# Nanobody design against an ATP synthase delta/epsilon domain protein

The target is the ATP synthase F1 complex delta/epsilon subunit N-terminal domain-containing protein from Termititenax.

Target sequence: MKCTLVSATEQQIETEITGIFVQAVNGELGVLTGHQPLIAKLKDNSAVRLETAAPAPKIYTVGANSFLQFAGGAAVILTQSFALKVQ

Starting nanobody, numbered sequentially along the chain: EVQLQESGGGLVQAGGSLRLSCAASGRTSGTIVTGWFRQAPGKEREFVAEIFWLGGTTYYADSVKGRFTISRDNAKNTVYLQMNSLKPEDTAVYYCAAVSTYEKARYYWGQGTQVTVSS

Predicted complex (target, then binder):
């Protein structure tokens, strides 16, 4: 599946994602292919973990006012800012 | 491309109310969320409220909860912001914003409407 991170000034498209794991305000939430449509508010300054077939996941930090929408087999993360966490 | 036009701004006394409108035109299919941001002089643009087209779910900044209400009229492609109990701190240019995924996900912005709350 595709996950797109978007802010007012930039976007990043991540493809071939097998799972999306976020810190929603009411607890951790995982989205796999085939998940029903959902919208979740994310905690400020929280991690978004994107899993692929590769062993190491991609991890982003998202800033304030962040939301995940999953619908139509694709995910969009709305945020004021995002940055790839270097590990 | 989505085009957004705000209206309904103006001057109001503290404690008063205003209703802002955001009319959308152009390629409105693929819009996932529409909302409002505001920018006071010398400050960064800040989130106010939004409504997702999926399920009509709404979110608000803490500073406006209980005072502002976002709603939509799908037939008119219009989103409203009802602002009650206005305070001088609410003075700003209010921008309508939408995220559309028609080709790739990105923000679209209106030109802004001035709201001035006098004490």
């Amino acid at each position: 599946m595709k996950c797109t991170l978007v802010s007012a000034t930039e976007q990043q498209i991540e493809t071939e994602i097998t799972g999306i794991f976020v810190q929603a305000v009411n607890g951790e939430l995982g989205v796999l292919t085939g998940h029903q449509p959902l919208i979740a508010k994310l905690k400020d300054n929280s991690a978004v973990r994107l899993e692929t077939a590769a062993p190491a996941p991609k991890i982003y930090t998202v800033g304030a006012n962040s939301f995940l929408q999953f619908a139509g087999g694709a995910a969009v993360i709305l945020t004021q800012s995002f940055a790839l966490k270097v590990q | 491309e989505v085009q957004l036009q705000e209206s309904g701004g103006g001057l109001v006394q503290a404690g008063g109310s205003l209703r802002l409108s955001c009319a959308a035109s152009g390629r409105t299919s693929g819009t996932i969320v529409t909302g409002w941001f505001r920018q006071a002089p010398g400050k960064e643009r800040e989130f106010v409220a939004e409504i997702f087209w999926l399920g009509g779910t709404t979110y608000y900044a803490d500073s406006v909860k209980g005072r502002f209400t976002i709603s939509r009229d799908n037939a008119k492609n219009t989103v409203y912001l009802q602002m009650n109990s206005l305070k001088p701190e609410d003075t700003a240019v209010y921008y309508c914003a939408a995220v559309s995924t028609y080709e790739k996900a990105r923000y679209y912005w209106g030109q802004g409407t001035q709201v001035t709350v006098s004490s």

All structures and effects on binding described here are computed predictions, not measurements.

## The edges of CDR2 and CDR3

What happens when the nanobody receives Thr57Ile and Thr101Val? In the starting design, our first reference, Thr57 in CDR2 grazes target Ile39 and Thr101 in CDR3 grazes target Val76. The pair is predicted to stabilize the complex, and this mutant becomes the reference. Ile57 now rests against target Ile39, while Val101 keeps only a light contact. Replacing hydroxyl groups with hydrocarbon probably suits these nonpolar partners, though neither mutation is tested alone.

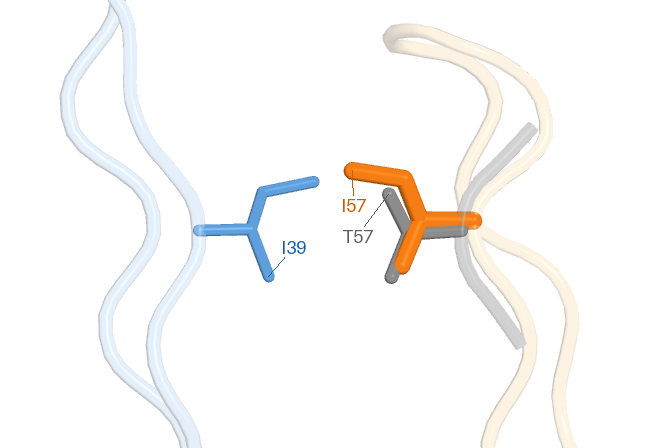
Thr57Ile beside target Ile39, with the old side chain gray, the new one orange and target residues blue. In every panel, a dashed line is a polar contact in that particular model; the discussion ignores those that don't recur across predictions.

## CDR3 and the target's first strand

How does CDR3 respond to Val99His, Ala105Tyr and Arg106Met? Val99 lies against target Leu78 and Ala105 against target Val6, which Arg106 only brushes. Together the mutations are predicted to destabilize the complex greatly. The mutant cannot be placed reliably on the target, so its contacts are unknown. Larger rings at 99 and 105 may crowd the loop.

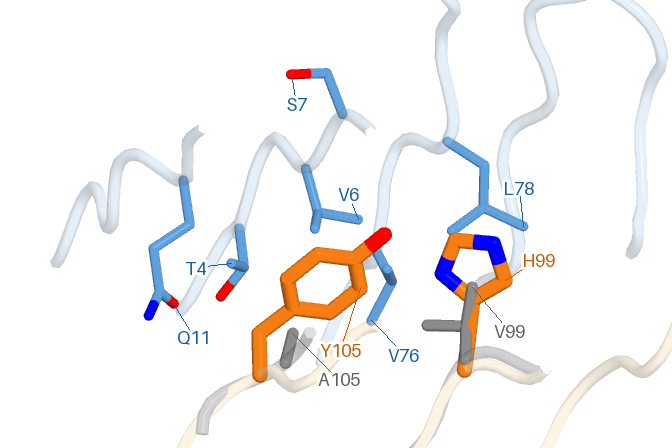
Ala105Tyr and Val99His, overlaid on the reference pose, near target Val6, Gln11 and Leu78.

What about Ala105Leu with Tyr107Val? Ala105 meets target Val6, and Tyr107 stretches across target Val6, Ser7 and Ala8. Strong destabilization is predicted, again without a dependable binding arrangement. Valine may be too short to cover what tyrosine covers, or leucine too large for alanine's place.

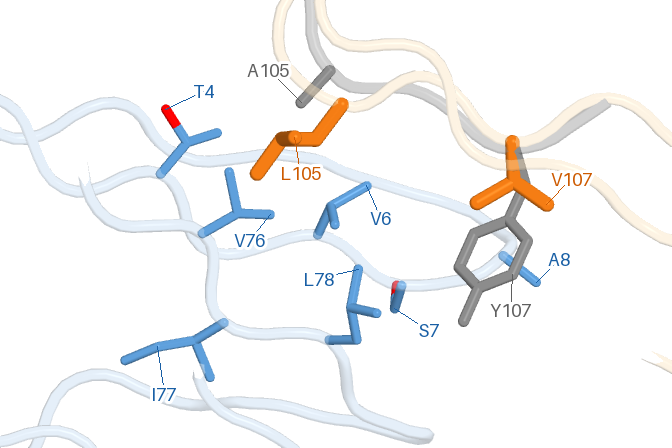
Ala105Leu and Tyr107Val, overlaid on the reference pose, near target Val6, Ser7 and Ala8.

What follows from Glu50Val, Tyr59Gln and Tyr107His? In CDR2, Glu50 touches target Phe67 and Tyr59 spans target Ile39, Lys41 and Phe67; Tyr107 covers target Val6 to Ala8. The complex is predicted to become much less stable, and the binding mode is uncertain. Losing broad tyrosine surfaces in both loops is a plausible cause.

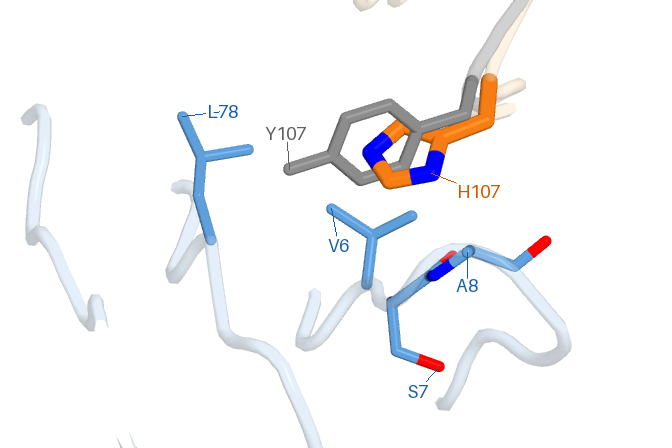
Tyr107His, overlaid on the reference pose, near target Val6, Ser7 and Ala8.

## Around target Ile39, Phe67 and Leu78

Where do Ser29Asp, Glu50Thr and Trp53Arg lead? Of the original residues, only Glu50 has a steady partner, target Phe67. This combination is predicted to stabilize the complex and becomes the reference, retaining Ile57 and Val101. Thr50 still touches target Phe67, while Asp29 and Arg53 form no lasting target contacts. Removing a charge beside an aromatic ring may help, but the gain cannot be assigned to one mutation.

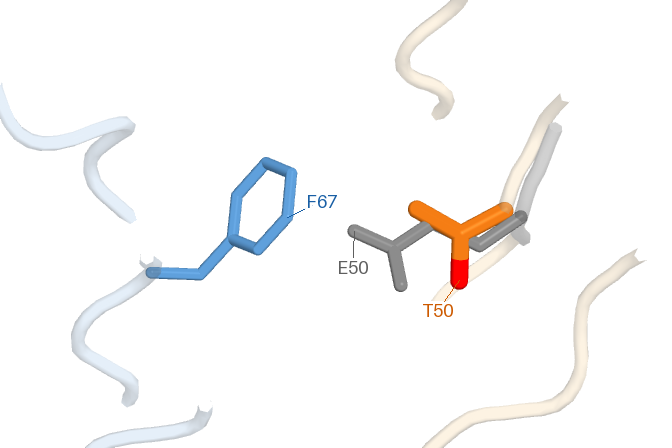
Glu50Thr beside target Phe67.

What is the effect of Val33Thr, Phe52Tyr and Tyr107Lys? Val33 in CDR1 contacts target Leu78, Phe52 sits among target Ile39, Phe67 and Leu78, and Tyr107 lies along target Val6 to Ala8. The prediction is severe destabilization, with no trustworthy arrangement of the partners. Each mutation adds a polar or charged group near mostly nonpolar surface, where shedding water may be costly.

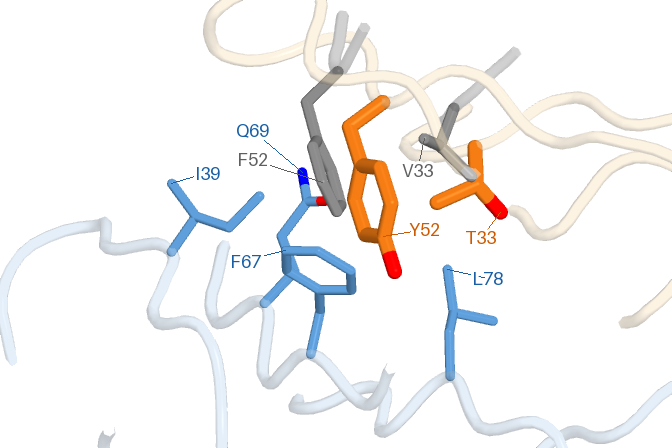
Phe52Tyr and Val33Thr near target Ile39, Phe67, Gln69 and Leu78.

How do Ile57Gly, Val99Ile and Val101Thr fare? Ile57 leans on target Ile39 and Val99 on target Leu78, while Val101 skims target Val76. These mutations are predicted to destabilize the complex sharply and leave its geometry unresolved. Glycine removes the side chain that met target Ile39, a likely cost, although either CDR3 mutation could contribute.

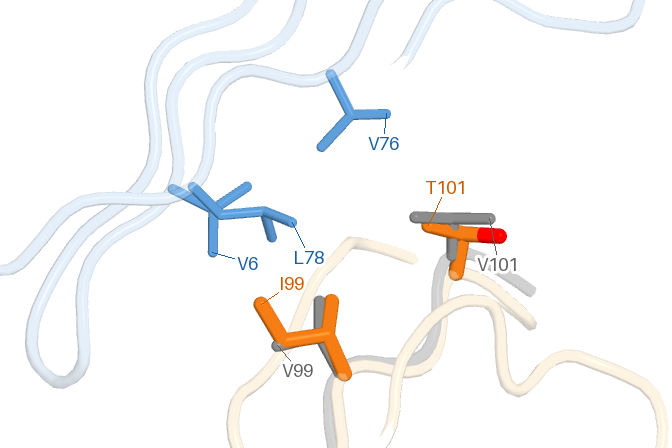
Val99Ile and Val101Thr near target Val6, Val76 and Leu78.

## Across the target's strands

What do Lys104Ser and Tyr107Ile do? Lys104 lightly touches target Gln11, and Tyr107 reaches target Val6, Ser7 and Ala8. A large loss of stability is predicted. Ser104 keeps the light contact, and Ile107 meets target Val6 and Ser7 but no longer Ala8. The shorter reach at 107 may matter, suggesting that hydrophobicity alone is not enough there.

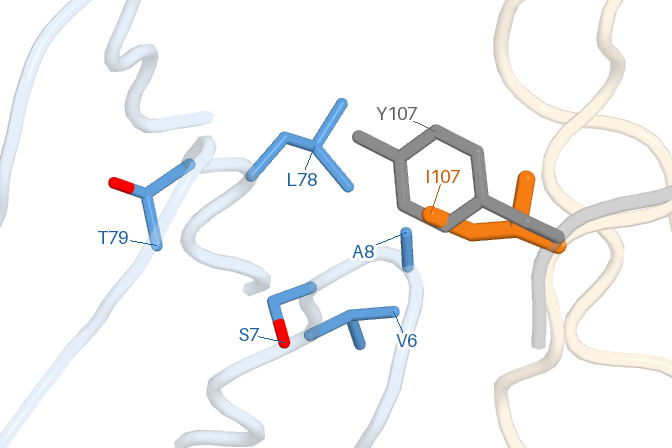
Tyr107Ile near target Val6, Ser7, Ala8 and Leu78.

What comes of Ile32Tyr, Tyr59Gln and Ala105Ser? Ile32 contacts target Gln69 and Val76, and Tyr59 contacts target Ile39, Lys41 and Phe67. Ala105 touches target Val6 and hydrogen-bonds through its backbone to target Gln11. This mutant is predicted to destabilize the complex heavily, and no credible placement emerges. Both mutants carrying Gln59 fare poorly, which fits a need for the ring, but neither isolates it.

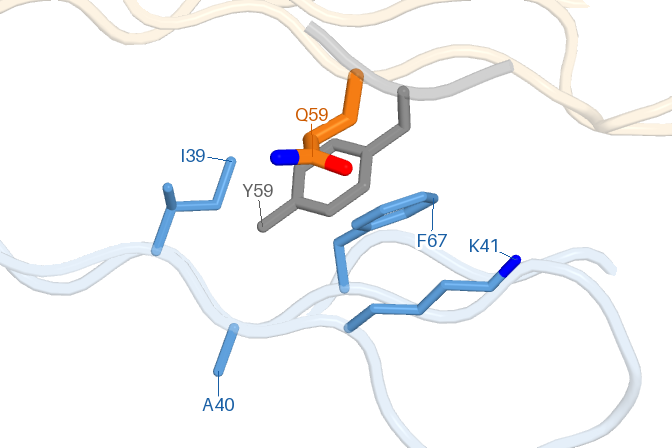
Tyr59Gln near target Ile39, Lys41 and Phe67.

How does the interface take Ile32Leu, Val33Ala and Leu54Phe? Ile32 meets target Gln69 and Val76, Val33 meets target Leu78, and Leu54 meets target Pro37, Ile39 and Gln69. Considerable destabilization is predicted for the set. Leu32 keeps the same partners, Ala33 only grazes target Leu78, and Phe54 trades target Gln69 for Leu38. Altered shapes may spoil the fit, but the contacts do not identify the cause.

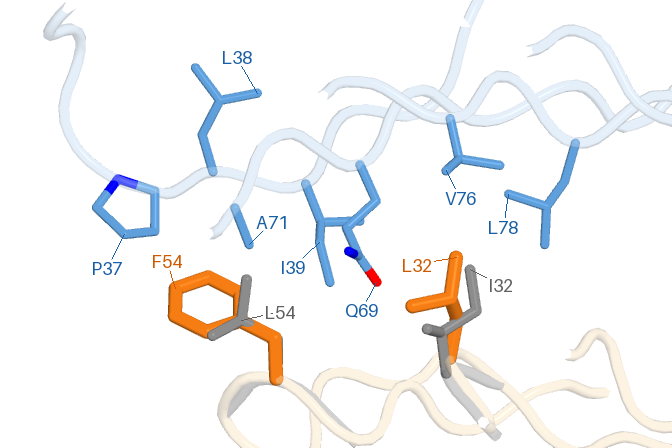
Leu54Phe and Ile32Leu near target Pro37, Leu38, Ile39, Gln69 and Val76.

What if Leu54Ile, Val101Ile and Ala105Trp are combined? Leu54 lies against target Pro37, Ile39 and Gln69, Val101 brushes target Val76, and Ala105 adjoins target Val6 and Gln11. The complex is predicted to lose much of its stability, and its structure is left in doubt. Tryptophan is by far the biggest change in size and may push CDR3 away from the target strand.

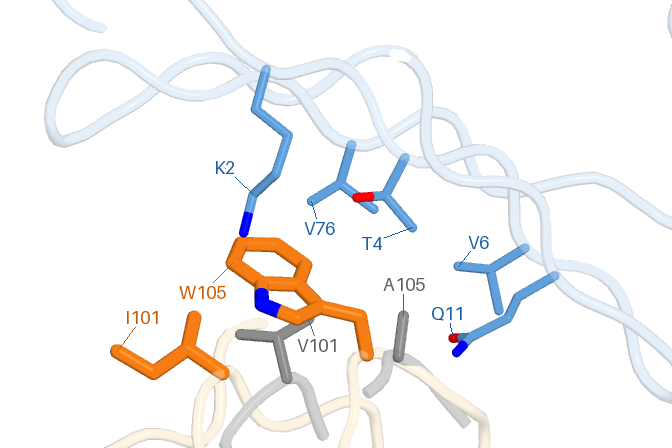
Ala105Trp and Val101Ile near target Thr4, Val6, Gln11 and Val76.

What do the conservative mutations Val99Leu and Tyr107Phe bring? Val99 touches target Leu78, while Tyr107 covers target Val6 to Ala8. They are predicted to destabilize the complex greatly. Leu99 adds target Val6, Phe107 trades target Val6 for Leu78, and nanobody Phe52 loses its contact with target Leu78. An extra carbon and a missing hydroxyl apparently suffice to rearrange the packing around that leucine.

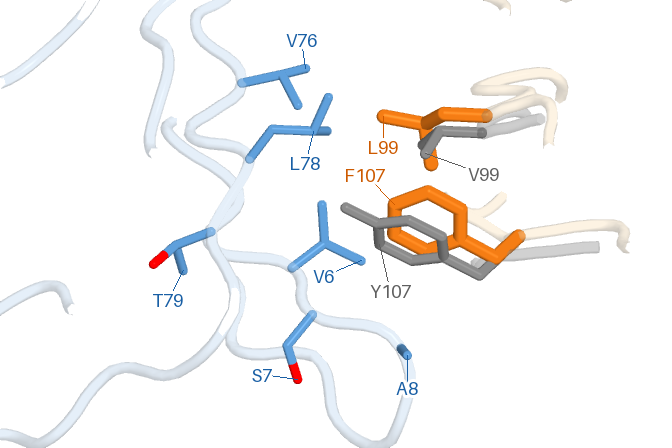
Tyr107Phe and Val99Leu near target Val6, Ser7, Ala8 and Leu78.

## The CDR1 and CDR2 side

What does Tyr59Trp do alone? Tyr59 bridges target Ile39, Lys41 and Phe67. The mutation is predicted to destabilize the complex, though less drastically than the preceding pair. Trp59 keeps target Lys41 and Phe67 but loses Ile39. The larger ring system probably cannot sit as tyrosine does, so more aromatic surface need not mean a better fit.

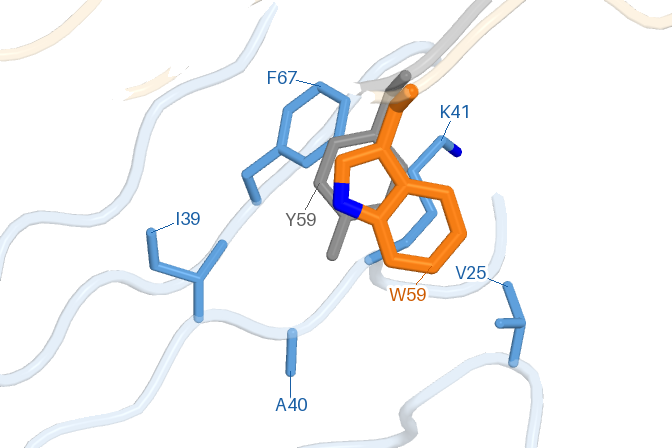
Tyr59Trp near target Ile39, Lys41 and Phe67.

And Ile32Pro? Ile32 rests on target Gln69 and Val76. This single mutation is predicted to destabilize the complex strongly. Pro32 loses target Val76 and only skims Gln69. Elsewhere, nanobody Leu54 gains target Leu38, nanobody Ala105 shifts from target Val6 to Thr4, and the backbone of nanobody Arg106 gains a hydrogen bond to target Gln11. Proline's short reach and rigid backbone seem to shift the wider interface, and the new contacts do not compensate.

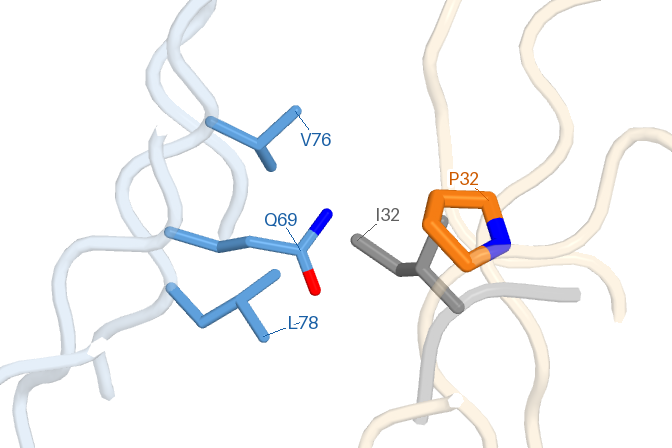
Ile32Pro near target Gln69, Val76 and Leu78.

How does Phe52Pro behave? Phe52 nestles among target Ile39, Phe67 and Leu78. The predicted destabilization is large, and the mutant finds no convincing position on the target. Proline removes the ring linking these hydrophobic residues and may also distort the CDR2 backbone.

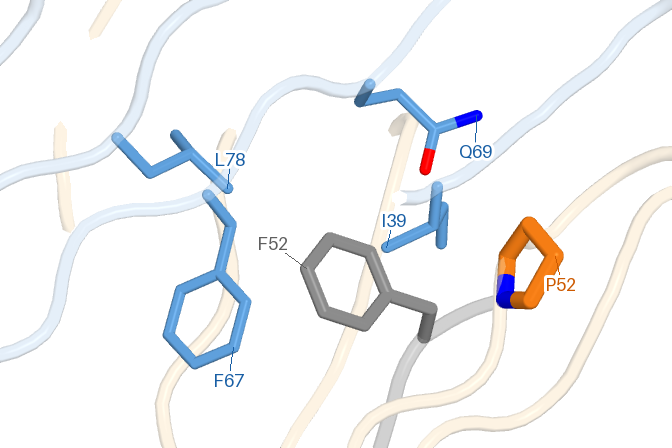
Phe52Pro near target Ile39, Phe67, Gln69 and Leu78.

What results from Val33Phe, Tyr59Arg and Ala105Ser? Val33 contacts target Leu78, Tyr59 contacts target Ile39, Lys41 and Phe67, and Ala105 sits by target Val6 and Gln11. A steep fall in stability is predicted, without reliable contacts to inspect. Phenylalanine may overfill position 33, and arginine would bring positive charge close to target Lys41.

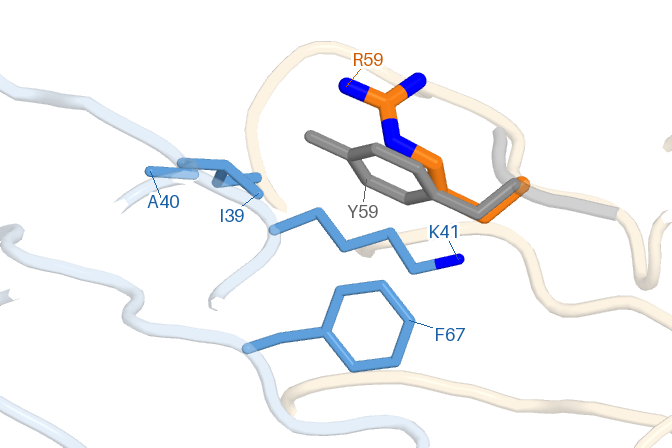
Tyr59Arg, overlaid on the reference pose, near target Ile39, Lys41 and Phe67.

What happens with Leu54Pro, Arg106Lys and Tyr107Ser? Leu54 touches target Pro37, Ile39 and Gln69, Arg106 brushes target Val6, and Tyr107 spans target Val6 to Ala8. The mutations are predicted to destabilize the complex severely, leaving the binding mode unclear. Shrinking both 54 and 107 probably strips contact surface from separate parts of the interface.

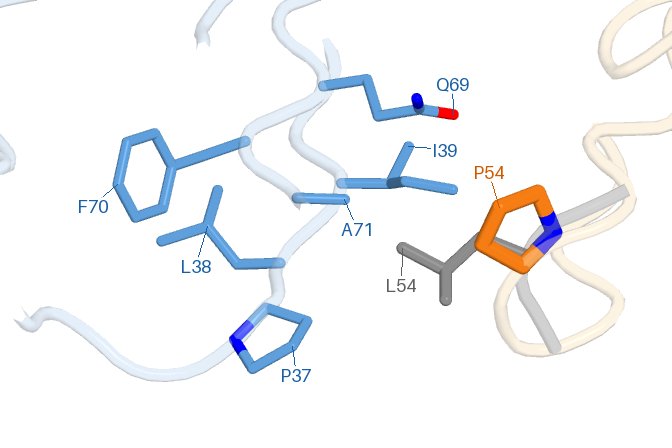
Leu54Pro, overlaid on the reference pose, near target Pro37, Ile39 and Gln69.

What does Val33Ala do by itself? Val33 lies against target Leu78. The mutation is predicted to stabilize the complex, and the mutant becomes the reference. Ala33 makes only glancing contact with that leucine, so added packing at 33 does not explain the gain; a smaller side chain may let its neighbors settle. The earlier loss with Ile32Leu and Leu54Phe therefore probably arose from one or both of those mutations, or from the combination.

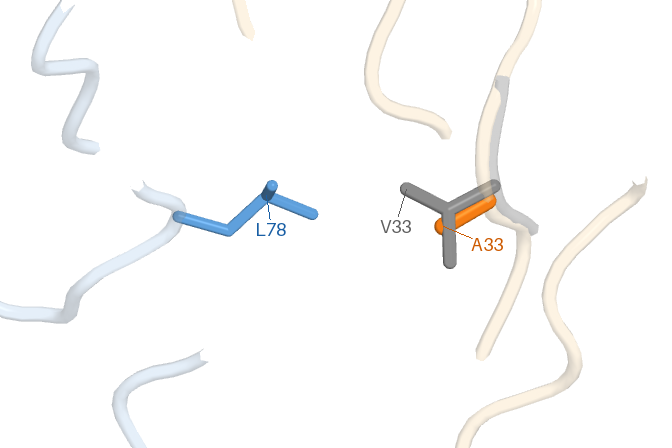
Val33Ala beside target Leu78.

## The whole interface

This last reference is the best design overall, carrying Ser29Asp, Val33Ala, Glu50Thr, Trp53Arg, Thr57Ile and Thr101Val. Its interface is modelled with confidence, and the complex is predicted to be far more stable than with the starting nanobody.

Final sequence: EVQLQESGGGLVQAGGSLRLSCAASGRTDGTIATGWFRQAPGKEREFVATIFRLGGITYYADSVKGRFTISRDNAKNTVYLQMNSLKPEDTAVYYCAAVSVYEKARYYWGQGTQVTVSS

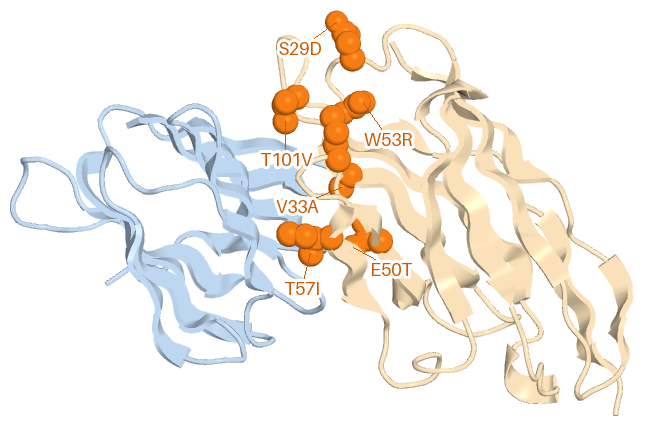
The final complex, with the target pale blue, the nanobody pale orange and side chains that differ from the start as orange spheres.

The predictions favor close, largely nonpolar coverage of the target's strands. Around target Ile39 and Phe67, they favor nanobody Phe52, which also reaches target Leu78, and Tyr59, which extends to target Lys41. Aliphatic Leu54 and Ile57 add contact with target Ile39, while uncharged Thr50 and framework Phe47 meet target Phe67.

Around target Val76 and Leu78, the preferred nanobody has branched hydrophobic residues at Ile32, Val99 and Val101, with a small alanine at 33. Along the target's first strand, it keeps compact Ala105, whose backbone bonds to target Gln11, and Tyr107 across target Val6 to Ala8, beside framework Trp109 on target Ala8. Every mutant altering 99, 105 or 107 is predicted to destabilize the complex greatly, although each carries other mutations too.

The clearest things to avoid, each tested alone, are proline at nanobody positions 32 or 52 and tryptophan at 59. More tentatively, the predictions disfavor extra bulk at 33, 99 or 105, replacing Tyr107, and trading the aromatic contacts for polar or charged side chains.